# Tuning an antibody Fv against a Corynebacterium DUF1641 protein

Our target is a DUF1641 family protein from Corynebacterium, or possibly one domain of it.

Here is its sequence: MSDLSVLLGDQRETLAAELAGLVESAVDSTSGISGMTVKGLLGAAKKVNDKVVAKATNRLLPEILETLQPRWVEYQASDVADFGTFLNTHSDAVVDDILEVLDKNAQKVDNSAVQKGYNTIRSKAAGLIKPHLPMLGDVIERYMKKV

Our binder is an antibody Fv, with a heavy chain (HC) and a light chain (LC), each numbered sequentially.

We start from this design: VH: DVQLQESGPSLVKPSQTLSLTCSVTGDIRNIGEWSWIRKFPGNRLEYMGYVGNDGSATYNPSLKSRISITRDTSKNQYYLDLNSVTTEDTATYYCANLPLDYWGQGTLVTVSA VL: DIVLTQSPATLSVTPGNSVSLSCRASQSVDILLHWYQQKSHESPRLLIKFAMLRESGIPSRFSGSGSGTDFTLSINSVETEDFGMYFCQQSESDLLTFGGGTKLEIK

Predicted starting complex, target first:
Amino acid sequence: MSDLSVLLGDQRETLAAELAGLVESAVDSTSGISGMTVKGLLGAAKKVNDKVVAKATNRLLPEILETLQPRWVEYQASDVADFGTFLNTHSDAVVDDILEVLDKNAQKVDNSAVQKGYNTIRSKAAGLIKPHLPMLGDVIERYMKKV
Amino acid sequence: DVQLQESGPSLVKPSQTLSLTCSVTGDIRNIGEWSWIRKFPGNRLEYMGYVGNDGSATYNPSLKSRISITRDTSKNQYYLDLNSVTTEDTATYYCANLPLDYWGQGTLVTVSA
Amino acid sequence: DIVLTQSPATLSVTPGNSVSLSCRASQSVDILLHWYQQKSHESPRLLIKFAMLRESGIPSRFSGSGSGTDFTLSINSVETEDFGMYFCQQSESDLLTFGGGTKLEIK
Repeated sequence: MSDLSVLLGDQRETLAAELAGLVESAVDSTSGISGMTVKGLLGAAKKVNDKVVAKATNRLLPEILETLQPRWVEYQASDVADFGTFLNTHSDAVVDDILEVLDKNAQKVDNSAVQKGYNTIRSKAAGLIKPHLPMLGDVIERYMKKV
Repeated sequence: DVQLQESGPSLVKPSQTLSLTCSVTGDIRNIGEWSWIRKFPGNRLEYMGYVGNDGSATYNPSLKSRISITRDTSKNQYYLDLNSVTTEDTATYYCANLPLDYWGQGTLVTVSA
Repeated sequence: DIVLTQSPATLSVTPGNSVSLSCRASQSVDILLHWYQQKSHESPRLLIKFAMLRESGIPSRFSGSGSGTDFTLSINSVETEDFGMYFCQQSESDLLTFGGGTKLEIK
């Protein structure tokens, strides 16, 4: 069975770009007061660096794949049809795993404005991630099939 | 380059329904929620609520029994209906997007016998 | 409801001097605090979003600071076009609320 870390080779840059697109789509699909906050803060970050989503996604990719690796192993041993469905079946636990990666990396940023922006979004982050777990799993599995 | 304009009566009698229209022009592809705000005499601003392009609406709880915000996306028009008005509903009414960075010019509505 | 208390209610200033306007929230709104200017017979105009981010086209003499419950709008070297009403507004809760305003007037 292949380890998700193989995606950090030749496919890394393309995978990171596709996941950045998923992040952008997830933000674009938000609505109401919570959506206003997330879109507004991301828009402000993009005025500073228009590549901020792509850059962050690429930087975080190793840790995201590492935290998903146990789920990949469990999925391969299961009767579930695809990884996206598997992640969605365990959605609360998967969201918590992803949020732990994000929280750890936000603490490392030496910029109080970035930390305050993250803390503001943090309470909304689970609701942004959870609906998109099927697509996250589908993207990762598609790239694993290419290896 | 989004422009909003309020229209409707400037005088409404007590107990009637106040009905206003917001007409929107420009590039609205990235705007999904449309708000109504009012400013009372004495400069107090009150957020009234919003409607999304999907027709769902969220209202200020203090107004929930009397307010309806609706839309006609084919006309790019958004509507405020406020039932059973009193003189305390006299205000300048604004439509705006969410997050309130585009505002209409405002329309004064006086509620008087 | 989150109550925003602005002070002072009226601030008289000679053009060229600097001023600070206060907004205090009844509970934490993190950085979800925004500032508007409204001149007579005009619509509100967004100045500062997320406590400190100047909106496009707003002069650099305007700046915002604060987080949590205490926020400040600063205007360095007030110009004659700056006179009017200033409102803070929070977006932390599902019900958006505004402060009572500060009137900036010529001394």

The site is mostly helical. One stretch of the target runs from loop residues Ser31 and Gly32 through helical Ile33 to Lys47, and another from Ala113 to Lys124. Every structure and every effect on binding here comes from computation, not experiment.

We call the best design so far the template, and each trial is built on it and compared with it. Binder residues carry HC or LC; unlabelled numbered residues are the target's.

## 1. HC Pro99→Ala

HC Pro99→Ala yields a binder predicted to grip the target more firmly than the template. Proline and alanine both rest against Met36 from CDR-H3, so the contacts don't explain the gain. Perhaps removing the ring lets the loop settle more comfortably. We carry this mutation forward.

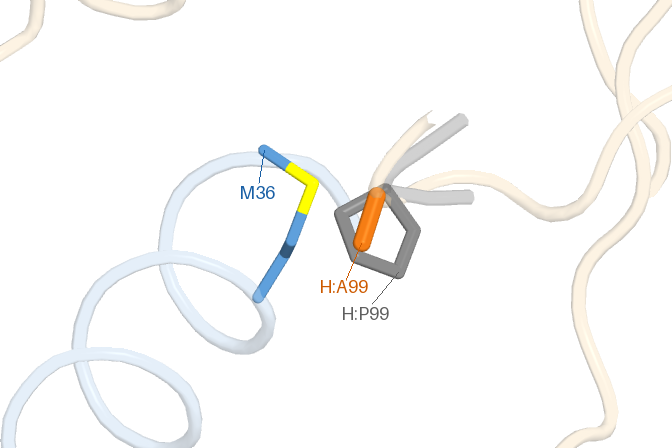
HC Pro99→Ala beside Met36, with the old side chain gray, the new one orange and target residues blue. Dashes in these pictures mark polar contacts in a single prediction; a bond that most other predictions lack is treated as absent in the text.

## 2. LC Leu32→Phe

Applied to the template, LC Leu32→Phe is predicted to disfavor binding. Like leucine, the ring lies against Thr37 and Thr120, bridging both stretches of the site from CDR-L1. But LC Met52 loses touch with Ala113, suggesting that the extra bulk displaces other parts of the interface. We keep leucine.

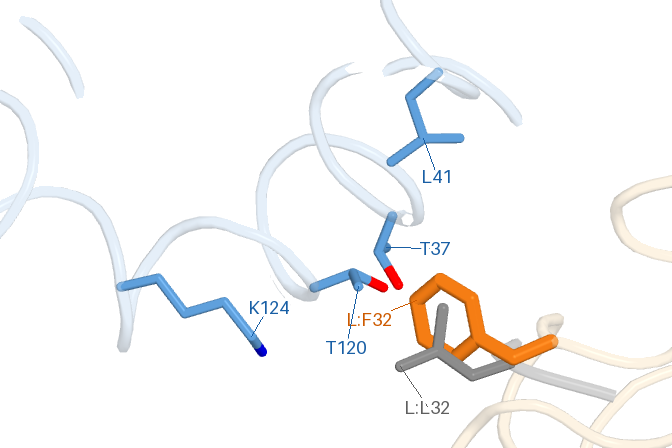
LC Leu32→Phe with Thr37, Leu41, Thr120 and Lys124.

## 3. LC Leu53→Ile

For LC Leu53→Ile, the computed verdict is neutral. In CDR-L2, leucine only grazes Ala44, whereas isoleucine sits against it, and LC Ser56 gains a hydrogen bond to Lys47. These additions bring no clear benefit, so the template stands.

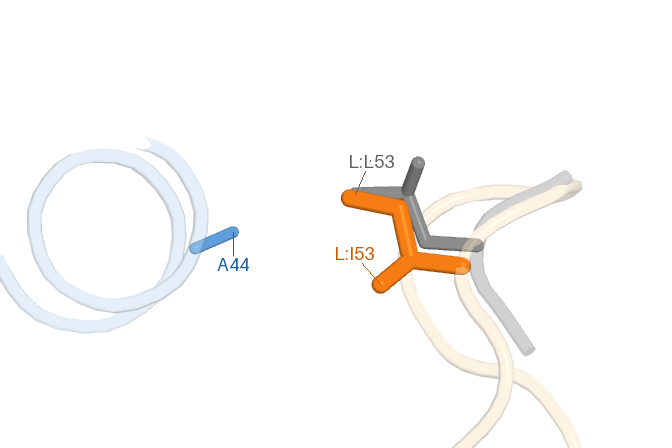
LC Leu53→Ile beside Ala44.

## 4. HC Leu98→Tyr

The HC Leu98→Tyr variant is expected to bind far less tightly than the template. Leucine nestles against Gly32, Ile33 and Met36 from CDR-H3. With tyrosine, the complex cannot be modelled reliably, so we can only suspect that the ring is too large. Leucine stays.

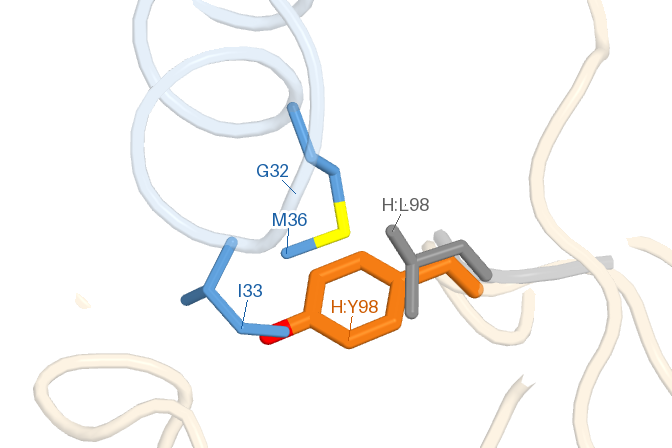
HC Leu98→Tyr, laid onto the template's pose, with Gly32, Ile33 and Met36.

## 5. HC Leu98→Arg

What HC Leu98→Arg does, basically, is cut predicted binding sharply. Again we have no trustworthy structure to inspect. The patch that leucine covers is nonpolar, and plausibly a poor home for a long, charged side chain. We leave this mutation behind.

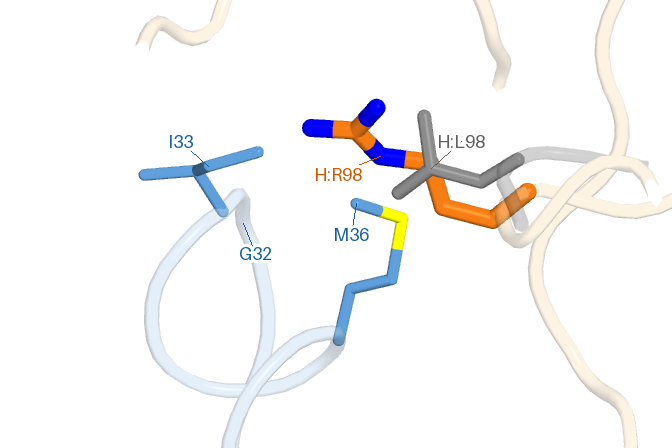
HC Leu98→Arg with Gly32, Ile33 and Met36.

## 6. LC Asp30→Gln

LC Asp30→Gln gives us a firmer predicted grip on the target. Aspartate in CDR-L1 hardly reaches Thr120; glutamine lies against it and hydrogen-bonds to Ser123. Elsewhere, HC Tyr50 picks up Ile33, and framework residue LC Ser67 packs against Lys116 and hydrogen-bonds to it. The longer reach of the amide probably helps. This becomes our template, now carrying HC Ala99 and LC Gln30.

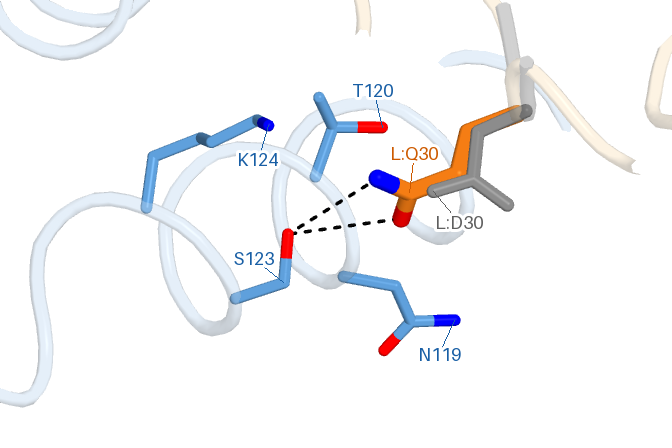
LC Asp30→Gln with Asn119, Thr120, Ser123 and Lys124.

## 7. HC Leu98→Tyr

Applied to this new template, HC Leu98→Tyr strongly disfavors predicted binding. This time we can inspect a model, and tyrosine covers Gly32, Ile33 and Met36, as leucine does. Although LC Ile31 gains Leu41 and LC Lys49 moves clear of like-charged Lys47, HC Tyr50 loses Gly32 and Ile33. The ring seems to fit at its neighbor's expense, and we retain leucine.

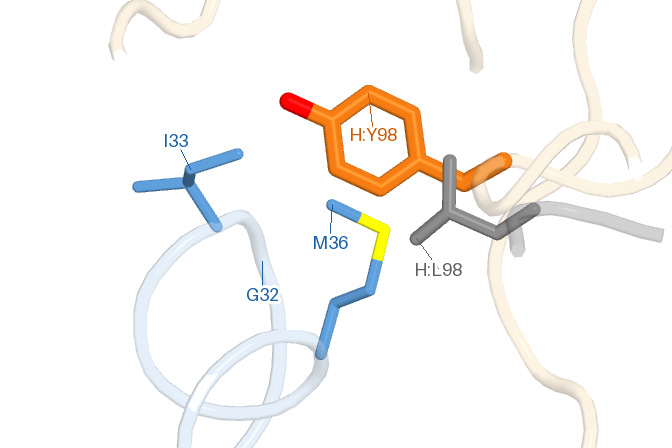
HC Leu98→Tyr with Gly32, Ile33 and Met36.

## 8. HC Leu98→Ile

Looking at HC Leu98→Ile, the predicted verdict is neutral. Isoleucine preserves the packing on Gly32, Ile33 and Met36. Set beside tyrosine and arginine, this suggests that the patch wants a medium-sized aliphatic side chain, however it branches. The template is unchanged.

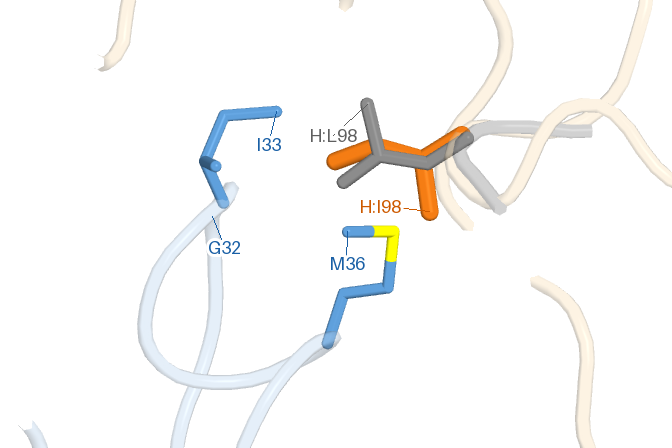
HC Leu98→Ile with Gly32, Ile33 and Met36.

## 9. LC Ser93→Thr

On its own, LC Ser93→Thr may well leave the binder holding about as tightly as the template. Both residues merely brush Ile33 from CDR-L3, so the added methyl group appears to have little to do. We stay with serine.

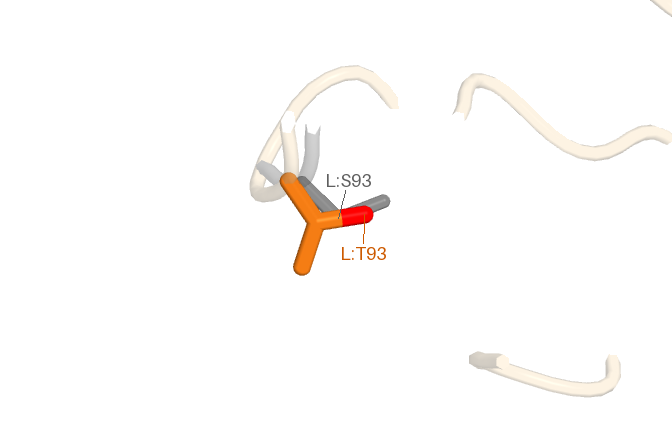
LC Ser93→Thr, with no target residue close enough to be drawn.

## 10. LC Ser91→Asp

LC Ser91→Asp basically leaves predicted binding as it was. Serine, in CDR-L3, skims Ile33, Met36 and Thr37, while aspartate settles against Met36. Closer packing may be offset by the cost of putting a charge beside a nonpolar side chain. We don't adopt it.

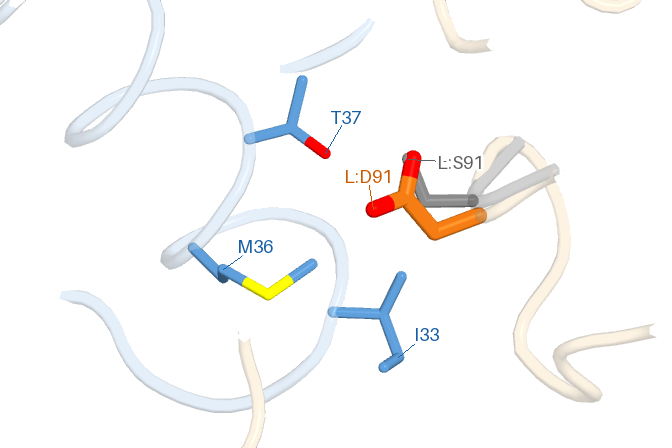
LC Ser91→Asp with Ile33, Met36 and Thr37.

## 11. LC Ser93→His

LC Ser93→His yields a binder with a weaker predicted grip. Histidine, like serine, scarcely meets Ile33, but look at what happens around it. LC Glu92 loses its salt bridge and backbone hydrogen bond to Lys124, and LC Gln30 loses its bond to Ser123. A ring may disturb this loop where small residues do not, so serine remains.

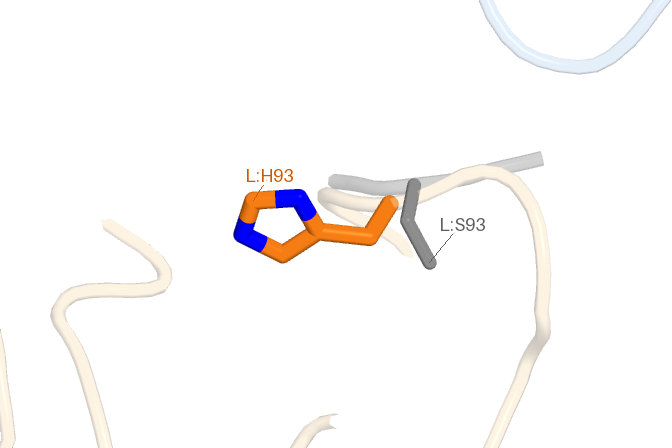
LC Ser93→His, with no target residue near enough to be shown.

## 12. LC Ile31→Thr

In the template, LC Ile31→Thr is computed to work against binding. Isoleucine in CDR-L1 lies against Lys116 and Thr120, and threonine trades that packing for a hydrogen bond to Thr120. Meanwhile LC Gln30 comes off Thr120, HC Tyr50 comes off Ile33, and LC Ser67 loses its bond to Lys116. Nonpolar coverage seems worth more here than the new bond. We keep isoleucine.

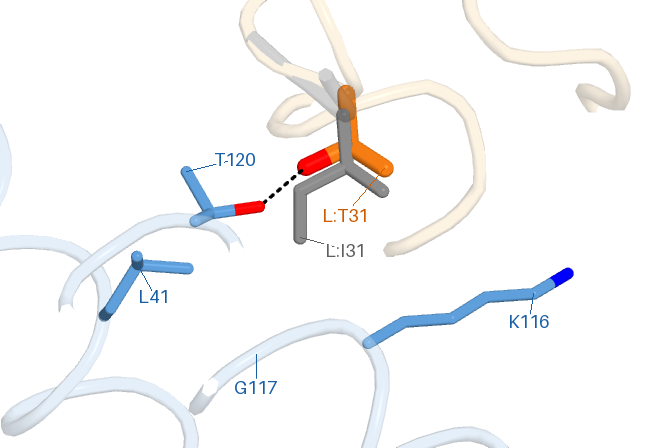
LC Ile31→Thr with Leu41, Lys116, Gly117 and Thr120.

## 13. LC Ser91→His

For LC Ser91→His, the modelled verdict is unfavorable. Locally it looks attractive: serine's light touches give way to packing on Met36 and a hydrogen bond to Thr37. Yet HC Tyr50 loses Ile33, and the bonds from LC Gln30 to Ser123 and LC Ser67 to Lys116 disappear. The ring may need more room than serine or aspartate. The template stands.

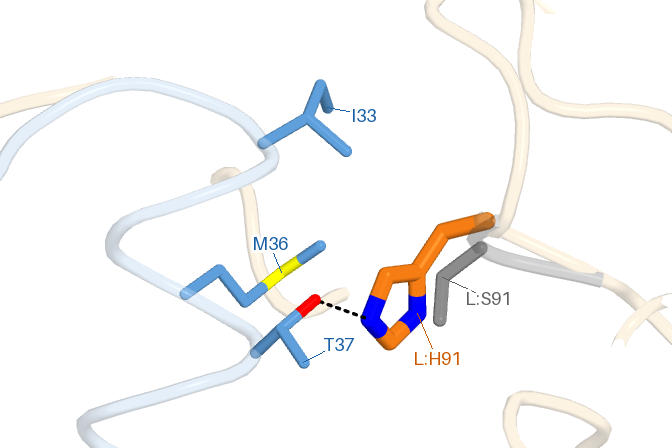
LC Ser91→His with Ile33, Met36 and Thr37.

## 14. LC Gln30→Thr

Taken alone, the LC Gln30→Thr variant is expected to bind less tightly than the template. Threonine only grazes Thr120 and makes no bond to Ser123. LC Ser67 also loses its bond to Lys116, and LC Glu92 lets go of Lys124. Like aspartate, threonine is probably too short, so glutamine stays.

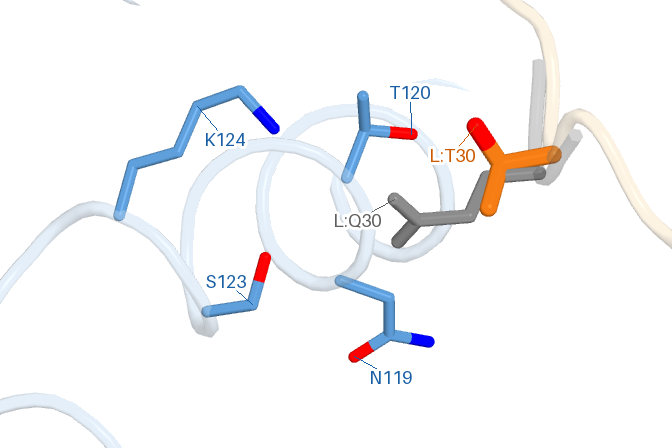
LC Gln30→Thr with Asn119, Thr120, Ser123 and Lys124.

## 15. LC Ile31→His

What LC Ile31→His does is greatly reduce predicted binding. Histidine keeps Lys116 but gives up Thr120. Next door, LC Gln30 loses its hold on Thr120 and Ser123, and LC Ser67 no longer hydrogen-bonds to Lys116. As with threonine, a more polar residue of different shape appears unable to seat the loop as isoleucine does. We discard it.

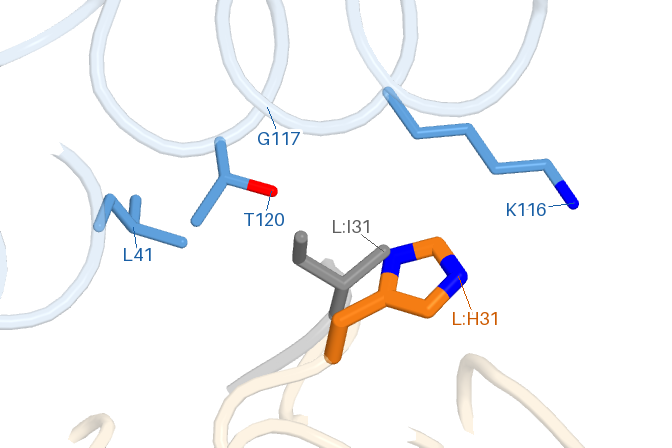
LC Ile31→His with Leu41, Lys116, Gly117 and Thr120.

## 16. LC Leu32→Tyr

LC Leu32→Tyr produces a binder predicted to grip far less firmly. Tyrosine retains Thr37 and Thr120, reaches Lys124 and even hydrogen-bonds to the backbone of Thr120. However, LC Gln30 loses Ser123, LC Ile31 loses Lys116, and LC Met52 loses Ala113. Together with phenylalanine, this suggests that an aromatic ring crowds the space. Leucine remains.

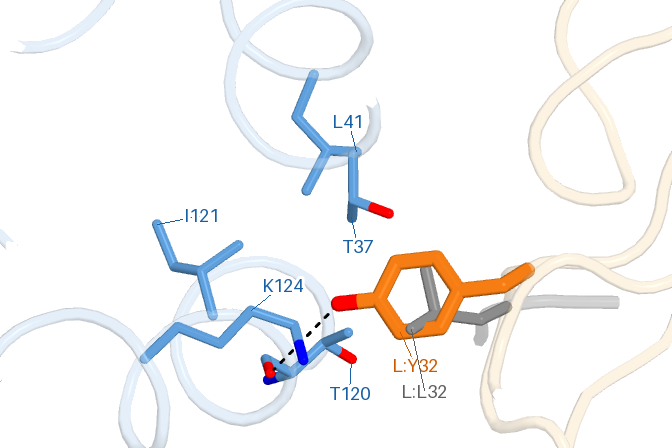
LC Leu32→Tyr with Thr37, Leu41, Thr120, Ile121 and Lys124.

## 17. LC Phe50→His

Applied to the template, LC Phe50→His is binding-neutral in the prediction. Either ring lies over Gly40 and Leu41 from CDR-L2, so a flat shape may be what counts. LC Lys49 also moves away from Lys47, without evident benefit. We keep phenylalanine.

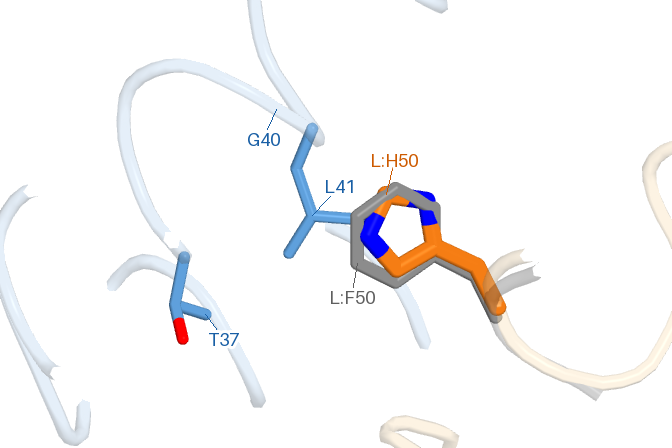
LC Phe50→His with Thr37, Gly40 and Leu41.

## The final design

Our best design combines HC Pro99→Ala and LC Asp30→Gln. It is predicted to bind far better than the starting design, and its interface is modelled with confidence.

Here is its sequence: VH: DVQLQESGPSLVKPSQTLSLTCSVTGDIRNIGEWSWIRKFPGNRLEYMGYVGNDGSATYNPSLKSRISITRDTSKNQYYLDLNSVTTEDTATYYCANLALDYWGQGTLVTVSA VL: DIVLTQSPATLSVTPGNSVSLSCRASQSVQILLHWYQQKSHESPRLLIKFAMLRESGIPSRFSGSGSGTDFTLSINSVETEDFGMYFCQQSESDLLTFGGGTKLEIK

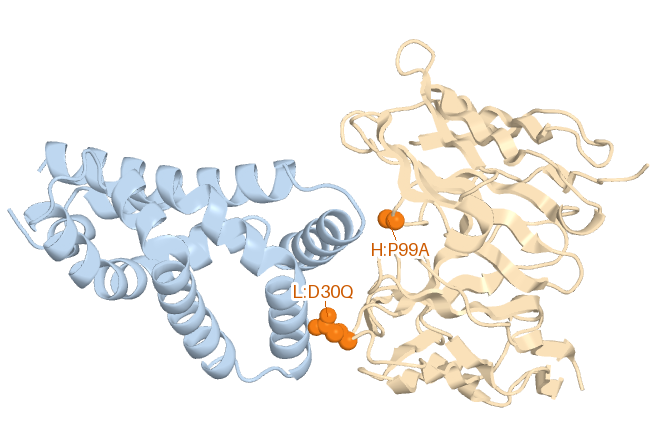
The final complex, with the target pale blue, the binder pale orange and the side chains of HC Pro99→Ala and LC Asp30→Gln as orange spheres.

## What this target wants

Over Gly32, Ile33 and Met36, the predictions favor leucine or isoleucine at HC 98, with alanine rather than proline at HC 99. HC Glu33, HC Tyr50 and LC Leu96 also meet this end of the site, though we have not varied them. Over Gly40 and Leu41, phenylalanine and histidine serve about equally at LC 50.

Around Thr120, the predictions favor a long, neutral polar side chain at LC 30, with glutamine reaching Ser123, followed by aliphatic LC Ile31 and LC Leu32. The models also hold LC Ser67 on Lys116, LC Glu92 on Lys124 and LC Met52 on Ala113, and weaker variants often lose one or another of these contacts.

The predictions steer us away from tyrosine or arginine at HC 98, short side chains at LC 30, polar replacements at LC 31, aromatics at LC 32, and histidine at LC 91 or LC 93. Above all, they favor side chains that fit without dislodging their neighbors, even over ones that add a hydrogen bond of their own.